A methionine near the N terminus of the target, putative minor capsid protein 1 from Gutmannvirinae, lay against a cluster of hydrophobic side chains on the starting minibinder's first helix. That helix also crossed the target's strands, while the second helix met its N-terminal loop.

Target sequence: MMKPIPKHLLIHTVQYAEYTGTSGGWGGTGGSYKPAVAYKQVRMEPSTKLLTDSTGNSVSAKAVLFIDMVNSDYNNNIPKEKSKITFEGITFIVGQVDYLYARTLHHLEVYLV

Starting binder: SIERFIEVLRRFAARSRLSEEQIYNLFADNMDEVLEEMGFSEGERKRKIKEMFPRFLATVKRRVREMNQ

Backbone model:
């Protein structure tokens, strides 16, 4: 079994506000959000990964958030696209969530725009 | 599978910009458990991990370079 990401590599706390708008929730300001909750023992890194939005346009991620399924504290709440992540006063939008499986789901890569 | 396991490890190591020491510790800890499950003795596991690490490290460095292009 693959070991979880060690806790000493999961040194960040972010605020997660889940998007609750309908399909068709509109860019940046159109949707509703649940109250922010902390994601603890996660890892933020810069990113330049190119993401493709629903219209086929490219947007560059600014950061990637790592959430370990065992060692991170994410309240059993996997982040949704269009949700907000706030880190050190800077707010990002969840653009893409990648699921990394070893034998089971091991960790998430959450790309932020 | 072993291939998926290695890819998950490589992907995290590359995207987290870990030091070579951090990459080694991450690789060694995970591979020791895998090799133990395969029936290798402690001495054999240590030897195999040291033999495998340079190639693994090279693949991590290649992934980092690709991300920066």
């Amino acid at each position: 079994m693959m070991k979880p990401i060690p806790k000493h590599l999961l040194i960040h706390t972010v605020q997660y506000a889940e998007y609750t708008g309908t399909s068709g929730g509109w860019g940046g300001t159109g949707g509703s959000y649940k109250p922010a909750v902390a994601y603890k023992q996660v890892r933020m890194e810069p990113s330049t990964k190119l993401l493709t939005d629903s219209t086929g346009n490219s947007v560059s991620a600014k950061a990637v958030l790592f959430i370990d399924m065992v060692n991170s504290d994410y309240n059993n709440n996997i982040p949704k696209e269009k949700s907000k992540i706030t880190f050190e006063g800077i707010t990002f939008i969840v653009g893409q969530v990648d699921y990394l499986y070893a034998r089971t789901l091991h960790h998430l890569e959450v790309y932020l725009v | 599978s072993i291939e998926r396991f290695i890819e998950v490890l490589r992907r995290f190591a590359a995207r987290s910009r870990l030091s070579e020491e951090q990459i080694y510790n991450l690789f060694a800890d995970n591979m020791d458990e895998v090799l133990e499950e395969m029936g290798f003795s402690e001495g054999e596991r240590k030897r195999k991990i040291k033999e495998m690490f340079p190639r693994f490290l090279a693949t991590v460095k290649r992934r980092v370079r690709e991300m920066n292009q």

All structures and binding effects described here were computed, and none was measured.

## Round 1: N30R

With N30R, predicted binding was far poorer. Binder Asn30, on helix 2, had rested against target Lys3 and hydrogen-bonded to its backbone. The variant could not be placed reliably, perhaps because a long, positive arginine suited neither that close bond nor the neighbouring lysine. The starting design remained the baseline.

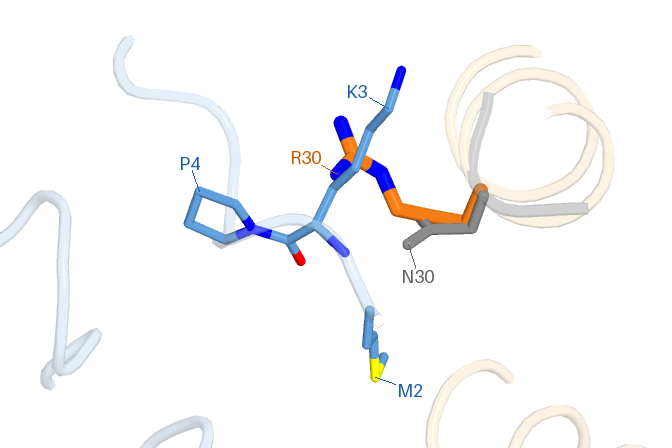
N30R overlaid on the earlier pose, with the old side chain gray, the new one orange, and target Met2, Lys3 and Pro4 blue. In every panel, a dashed line is a polar contact in that particular model; the text goes by what most predictions agree on, which may be fewer bonds.

## Round 2: F12Y, R17E, L26Q

The F12Y, R17E and L26Q variant was predicted to bind far less strongly than the baseline. Binder Phe12 had contacted target Ile5, Leu9, Arg43 and Phe66, Leu26 had covered target Pro6, and loop residue Arg17 had grazed target Glu45 and Pro46. No dependable pose emerged. Added polarity at hydrophobic contacts was a plausible cause, but no substitution was tested alone.

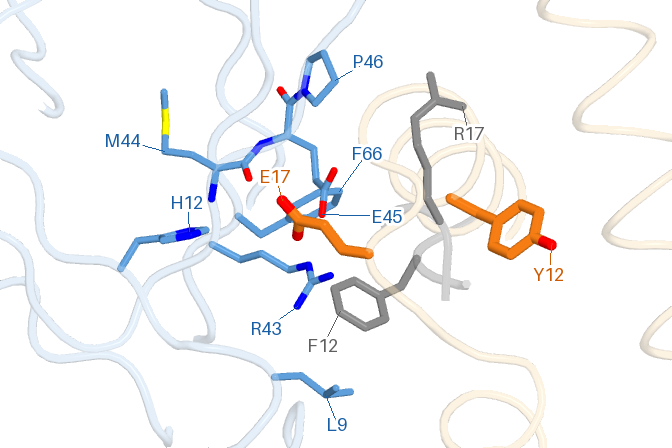
F12Y and R17E overlaid on the earlier pose, near target Leu9, Arg43, Glu45 and Phe66.

## Round 3: S16A

Following S16A, the modelled complex was more stable. At the end of helix 1, alanine kept serine's backbone hydrogen bond to target Arg43 and added packing against target Phe66, although binder Arg4 and Phe12 lost some contact. A methyl group probably suited the aromatic ring better than a hydroxyl did. S16A joined the baseline.

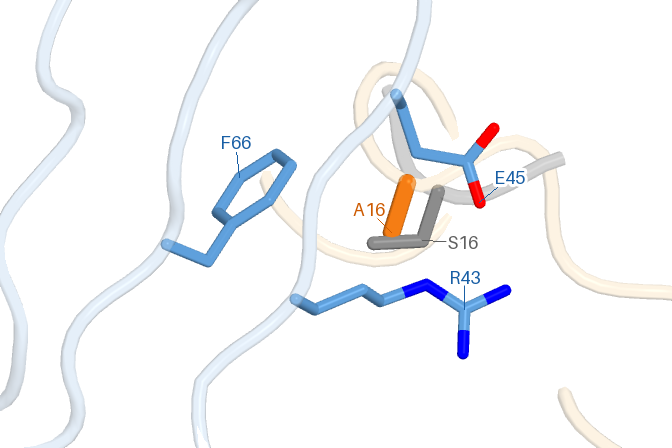
S16A beside target Arg43, Glu45 and Phe66.

## Round 4: V8T

Predicted binding deteriorated sharply after V8T. Like valine, this helix 1 threonine lay against target Met2, and it added a hydrogen bond to the target's Tyr101 backbone. Meanwhile, binder Arg15 lost its bond to target Tyr111. Gaining a hydrogen bond locally was thus no guarantee of a better interface.

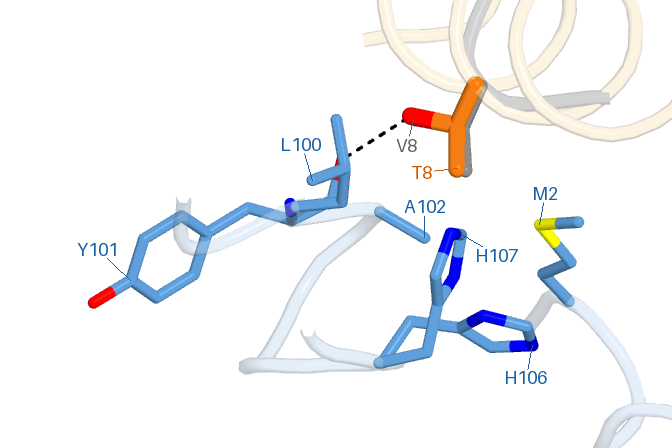
V8T among target Met2, Tyr101 and Ala102.

## Round 5: L9F

With L9F, binding was expected to be much poorer. Both side chains reached target Met2 from helix 1, and binder Arg4 regained contact with target Ala102. The ring may have been too bulky, but the contacts did not explain the loss.

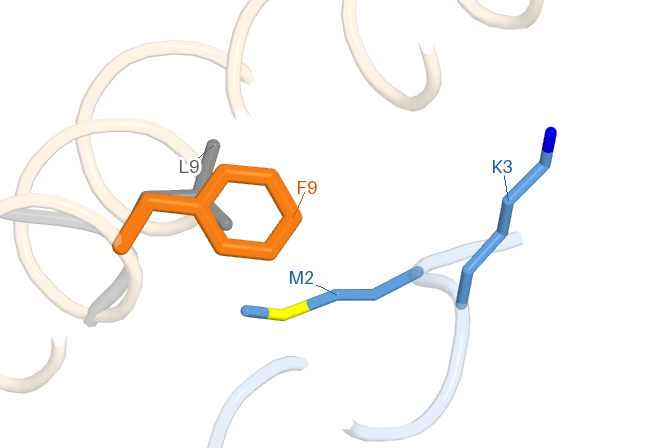
L9F beside target Met2 and Lys3.

## Round 6: V8A

The V8A variant bound far less strongly than the baseline in the prediction. Alanine scarcely reached target Met2, and binder Arg15 again lost its bond to target Tyr111. New backbone hydrogen bonds, from binder Asp29 to target Lys3 and binder Met67 to target Thr48, apparently did not compensate.

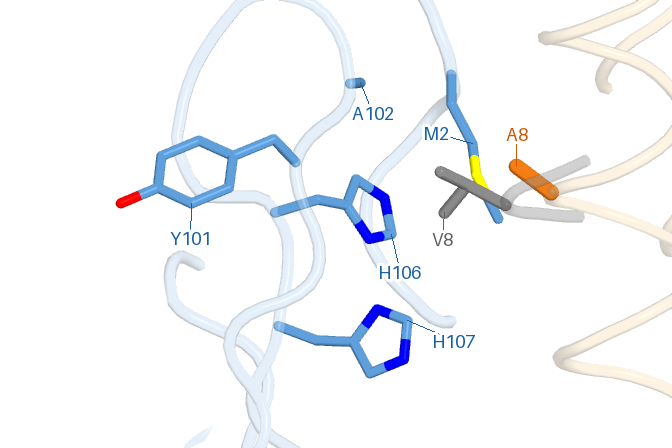
V8A near target Met2, Tyr101 and Ala102.

## Round 7: L18E

Following L18E, the computed complex was far less stable. Leu18, in the loop after the binder's first helix, had leaned on target Leu9, and the variant found no convincing placement. A carboxylate, which is costly to remove from water, probably made a poor partner for that leucine.

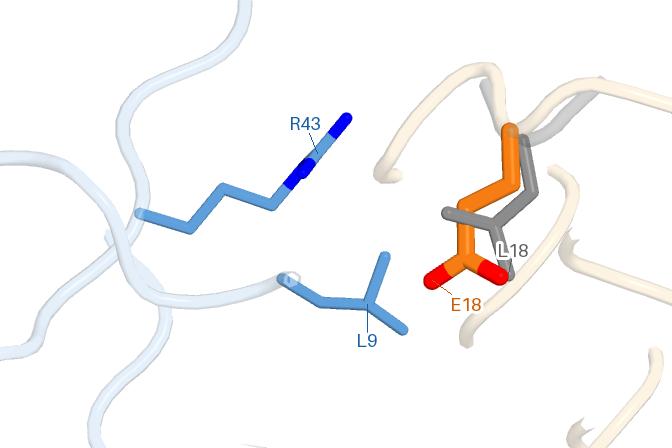
L18E overlaid on the earlier pose, near target Leu9 and Arg43.

## Round 8: F5E, E33S, V34S

Predicted binding improved after F5E, E33S and V34S. Binder Glu5 lay against target Met2, as phenylalanine had. On helix 2, position 33 traded packing on target Lys3 for a hydrogen bond to the Met1 backbone, and position 34, previously free, brushed Met1. Binder Glu37 also gained a salt bridge with target Arg103. These polar links may have helped, though no single substitution could be credited. All three entered the baseline.

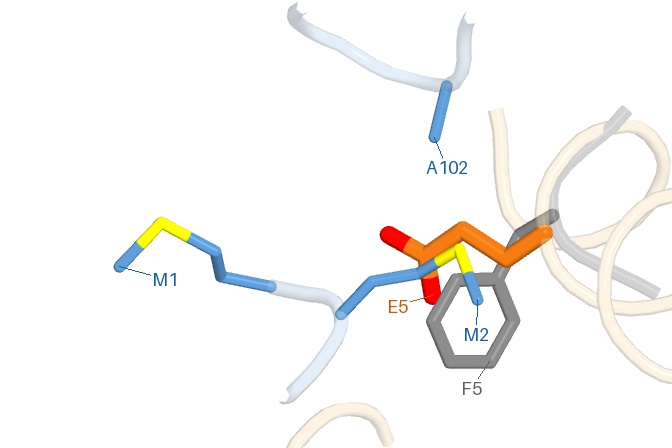
F5E beside target Met1, Met2 and Ala102.

## Round 9: R10E, L26Y, F40I

With R10E, L26Y and F40I, modelled binding was poorer. Binder positions 10 and 40 stayed clear of the target. Whereas Leu26 had touched only target Pro6, tyrosine spread along Lys3 to Pro6, hydrogen-bonding to that loop's backbone and to target His106. Binder Ser33 lost its bond to target Met1, but the otherwise richer contacts left the decline unexplained.

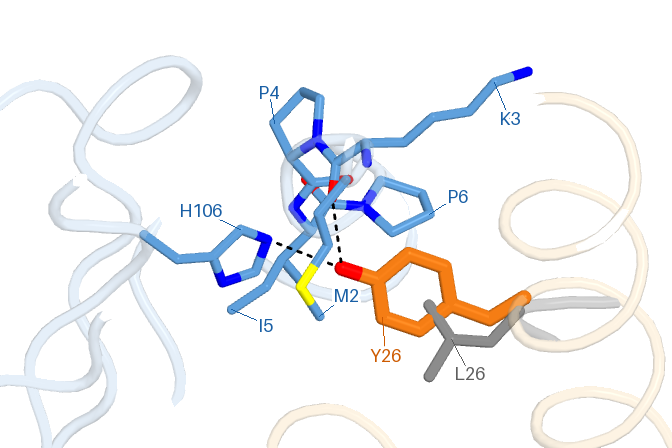
L26Y beside target Lys3, Pro4, Ile5, Pro6 and His106.

## Round 10: V8I

The V8I variant was predicted to bind about as strongly as the baseline. Isoleucine, branched and nonpolar like valine, preserved the contact with target Met2 and also reached Ala102. The extra carbon brought no clear benefit, so valine stayed.

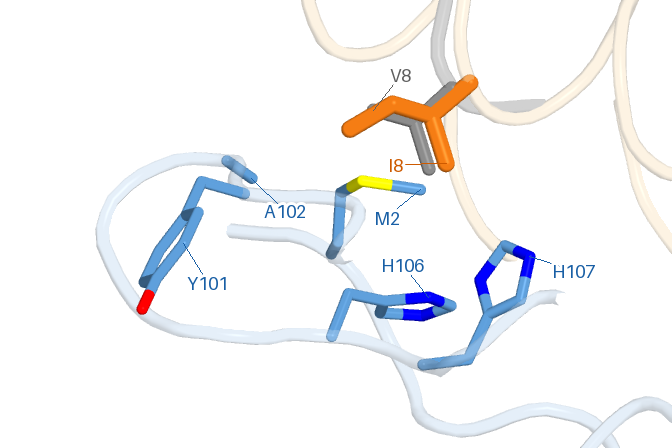
V8I among target Met2, Tyr101 and Ala102.

## Round 11: V8S, R11Q, E37Q

Following V8S, R11Q and E37Q, the modelled complex was about equally stable. Binder Ser8 only skimmed target Met2, and the glutamines gave up the salt bridges from Arg11 to target Asp98 and Glu109 and from Glu37 to target Arg103. Binder Arg15 also lost its bond to target Tyr111, so that bond was not indispensable. New contacts by binder Glu5, Phe12 and Arg15 may have compensated, but the tolerance was hard to explain. The baseline was kept.

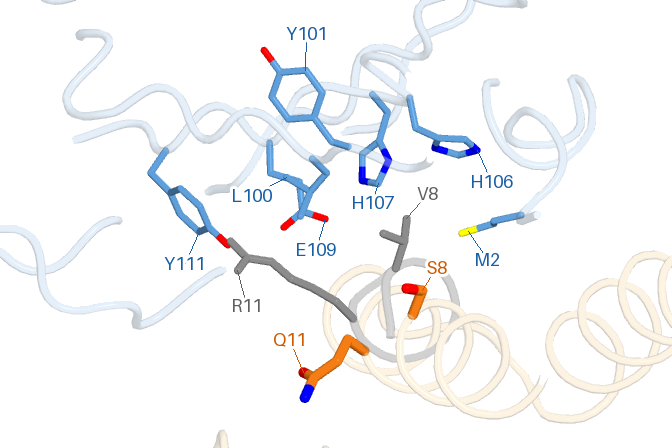
R11Q and V8S near target Met2, Leu100, Glu109 and Tyr111.

## Round 12: Q22E

Predicted binding remained comparable after Q22E. On helix 2, both side chains rested on target Leu9, suggesting that their shared shape mattered more than charge. Gln22 was retained.

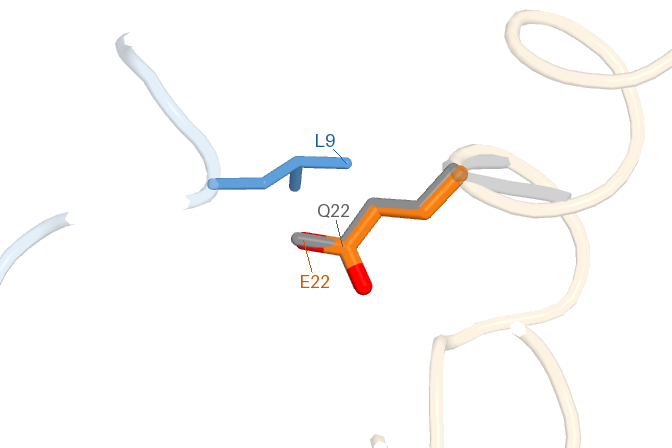
Q22E beside target Leu9.

## Round 13: R63Q

With R63Q, binding was expected to be comparable. Neither residue at this helix 3 position made lasting contact with the target, which probably explained the indifference. Arg63 stayed.

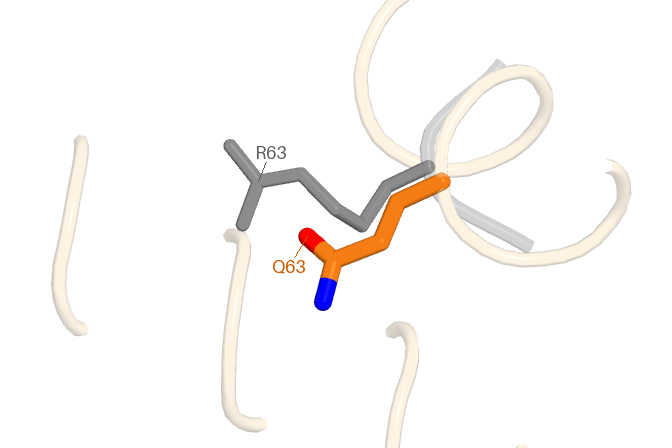
R63Q, with no target residue near enough to be drawn.

## Round 14: V8L, R15F, L18H

The V8L, R15F and L18H variant was computed to bind far less strongly than the baseline, and its position on the target was uncertain. Binder Arg15 had lain on target Phe66, paired with Glu109 and hydrogen-bonded to Tyr111; phenylalanine could supply neither polar link. The binder's contacts with target Met2 and Leu9 were also at stake through positions 8 and 18, so the cause could not be isolated.

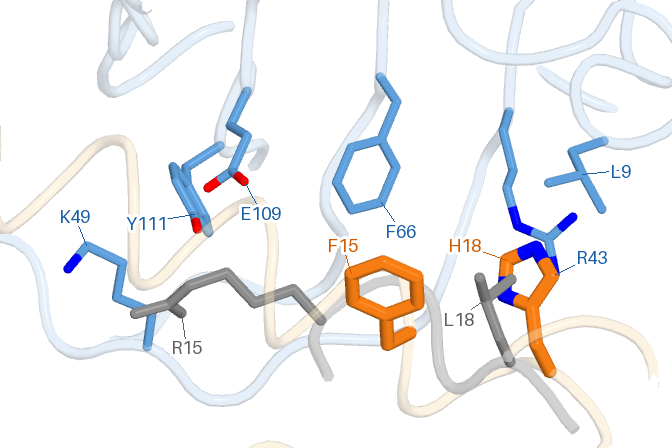
R15F and L18H overlaid on the earlier pose, near target Leu9, Phe66, Glu109 and Tyr111.

## Round 15: R11E, N30L, S33A

Following R11E, N30L and S33A, the predicted complex was less stable. Binder position 11 lost its salt bridges, and glutamate may have been repelled by target Asp98 and Glu109. Leu30 found target Met2, but neither it nor Ala33 kept the hydrogen bonds to the target's Lys3 and Met1 backbone. Any of these losses could have contributed.

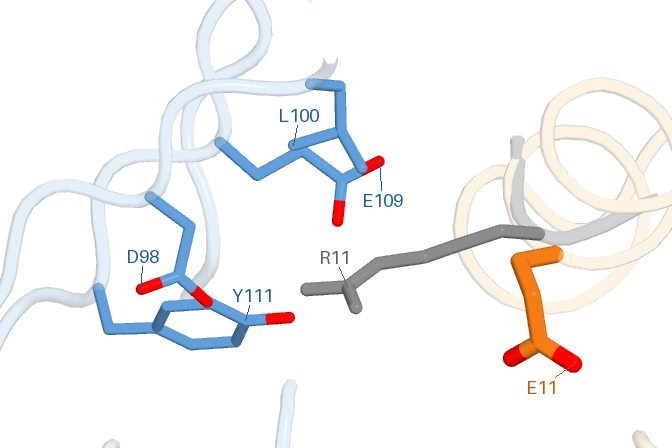
R11E near target Asp98, Leu100, Glu109 and Tyr111.

## Round 16: D29E, N30D, S34F

Predicted binding deteriorated after D29E, N30D and S34F. On helix 2, Asp30 preserved the bond to the target's Lys3 backbone, while positions 29 and 34 remained peripheral. The cost may have been indirect, since binder Ser33 lost its bond to target Met1, and Glu37 its salt bridge with target Arg103.

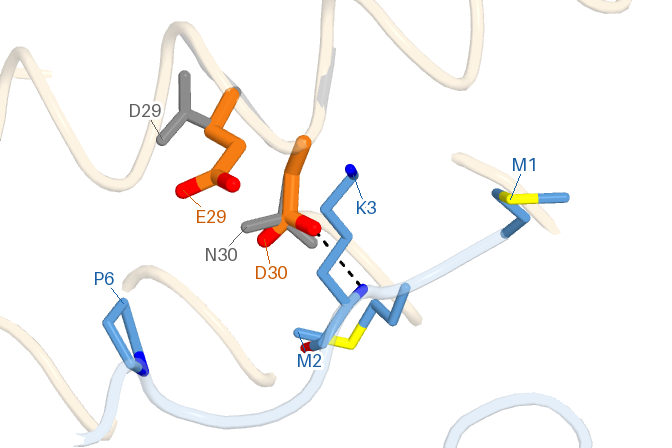
N30D and D29E near target Met1, Met2, Lys3 and Pro6.

## The resulting design

The best design came from round 8 and carried F5E, S16A, E33S and V34S. It was predicted to bind far better than the start, with a confidently modelled interface.

Final binder: SIEREIEVLRRFAARARLSEEQIYNLFADNMDSSLEEMGFSEGERKRKIKEMFPRFLATVKRRVREMNQ

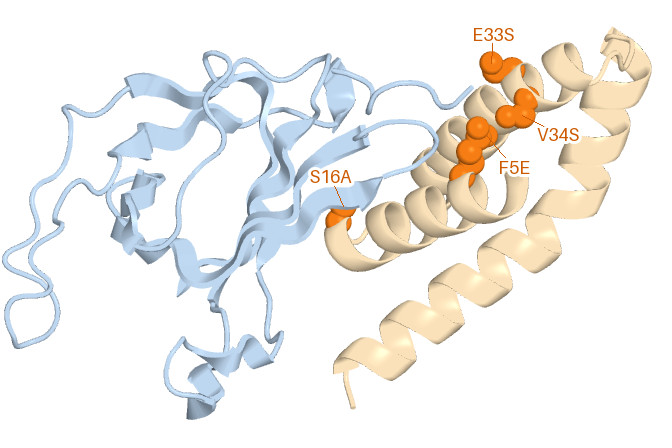
The final complex, with the target pale blue, the binder pale orange and side chains differing from the start as orange spheres.

## What this target wants

On helix 1, the predictions favored Val8 (or isoleucine) and Leu9 against target Met2, Phe12 against target Ile5 and Phe66, and a small Ala16 beside Phe66. Binder Arg11 and Arg15 complemented the acidic patch of target Asp98 and Glu109, although Arg11 was dispensable in one combination. Nonpolar Leu18 and Leu26 covered target Leu9 and Pro6.

On helix 2, the favored design used short polar side chains, Asn30 and Ser33, to hydrogen-bond to the target's N-terminal backbone, with Glu37 adding a replaceable salt bridge. Binder positions 22 and 63 tolerated the changes tried.

The predictions argued against arginine at binder position 30, glutamate at 18, phenylalanine at 9, and threonine or alanine at 8, although serine there was tolerated in a combination on a later baseline. Less certainly, because they came in groups, they also disfavored added polarity at 12 and 26, charge reversal at 11 and an aromatic ring at 15.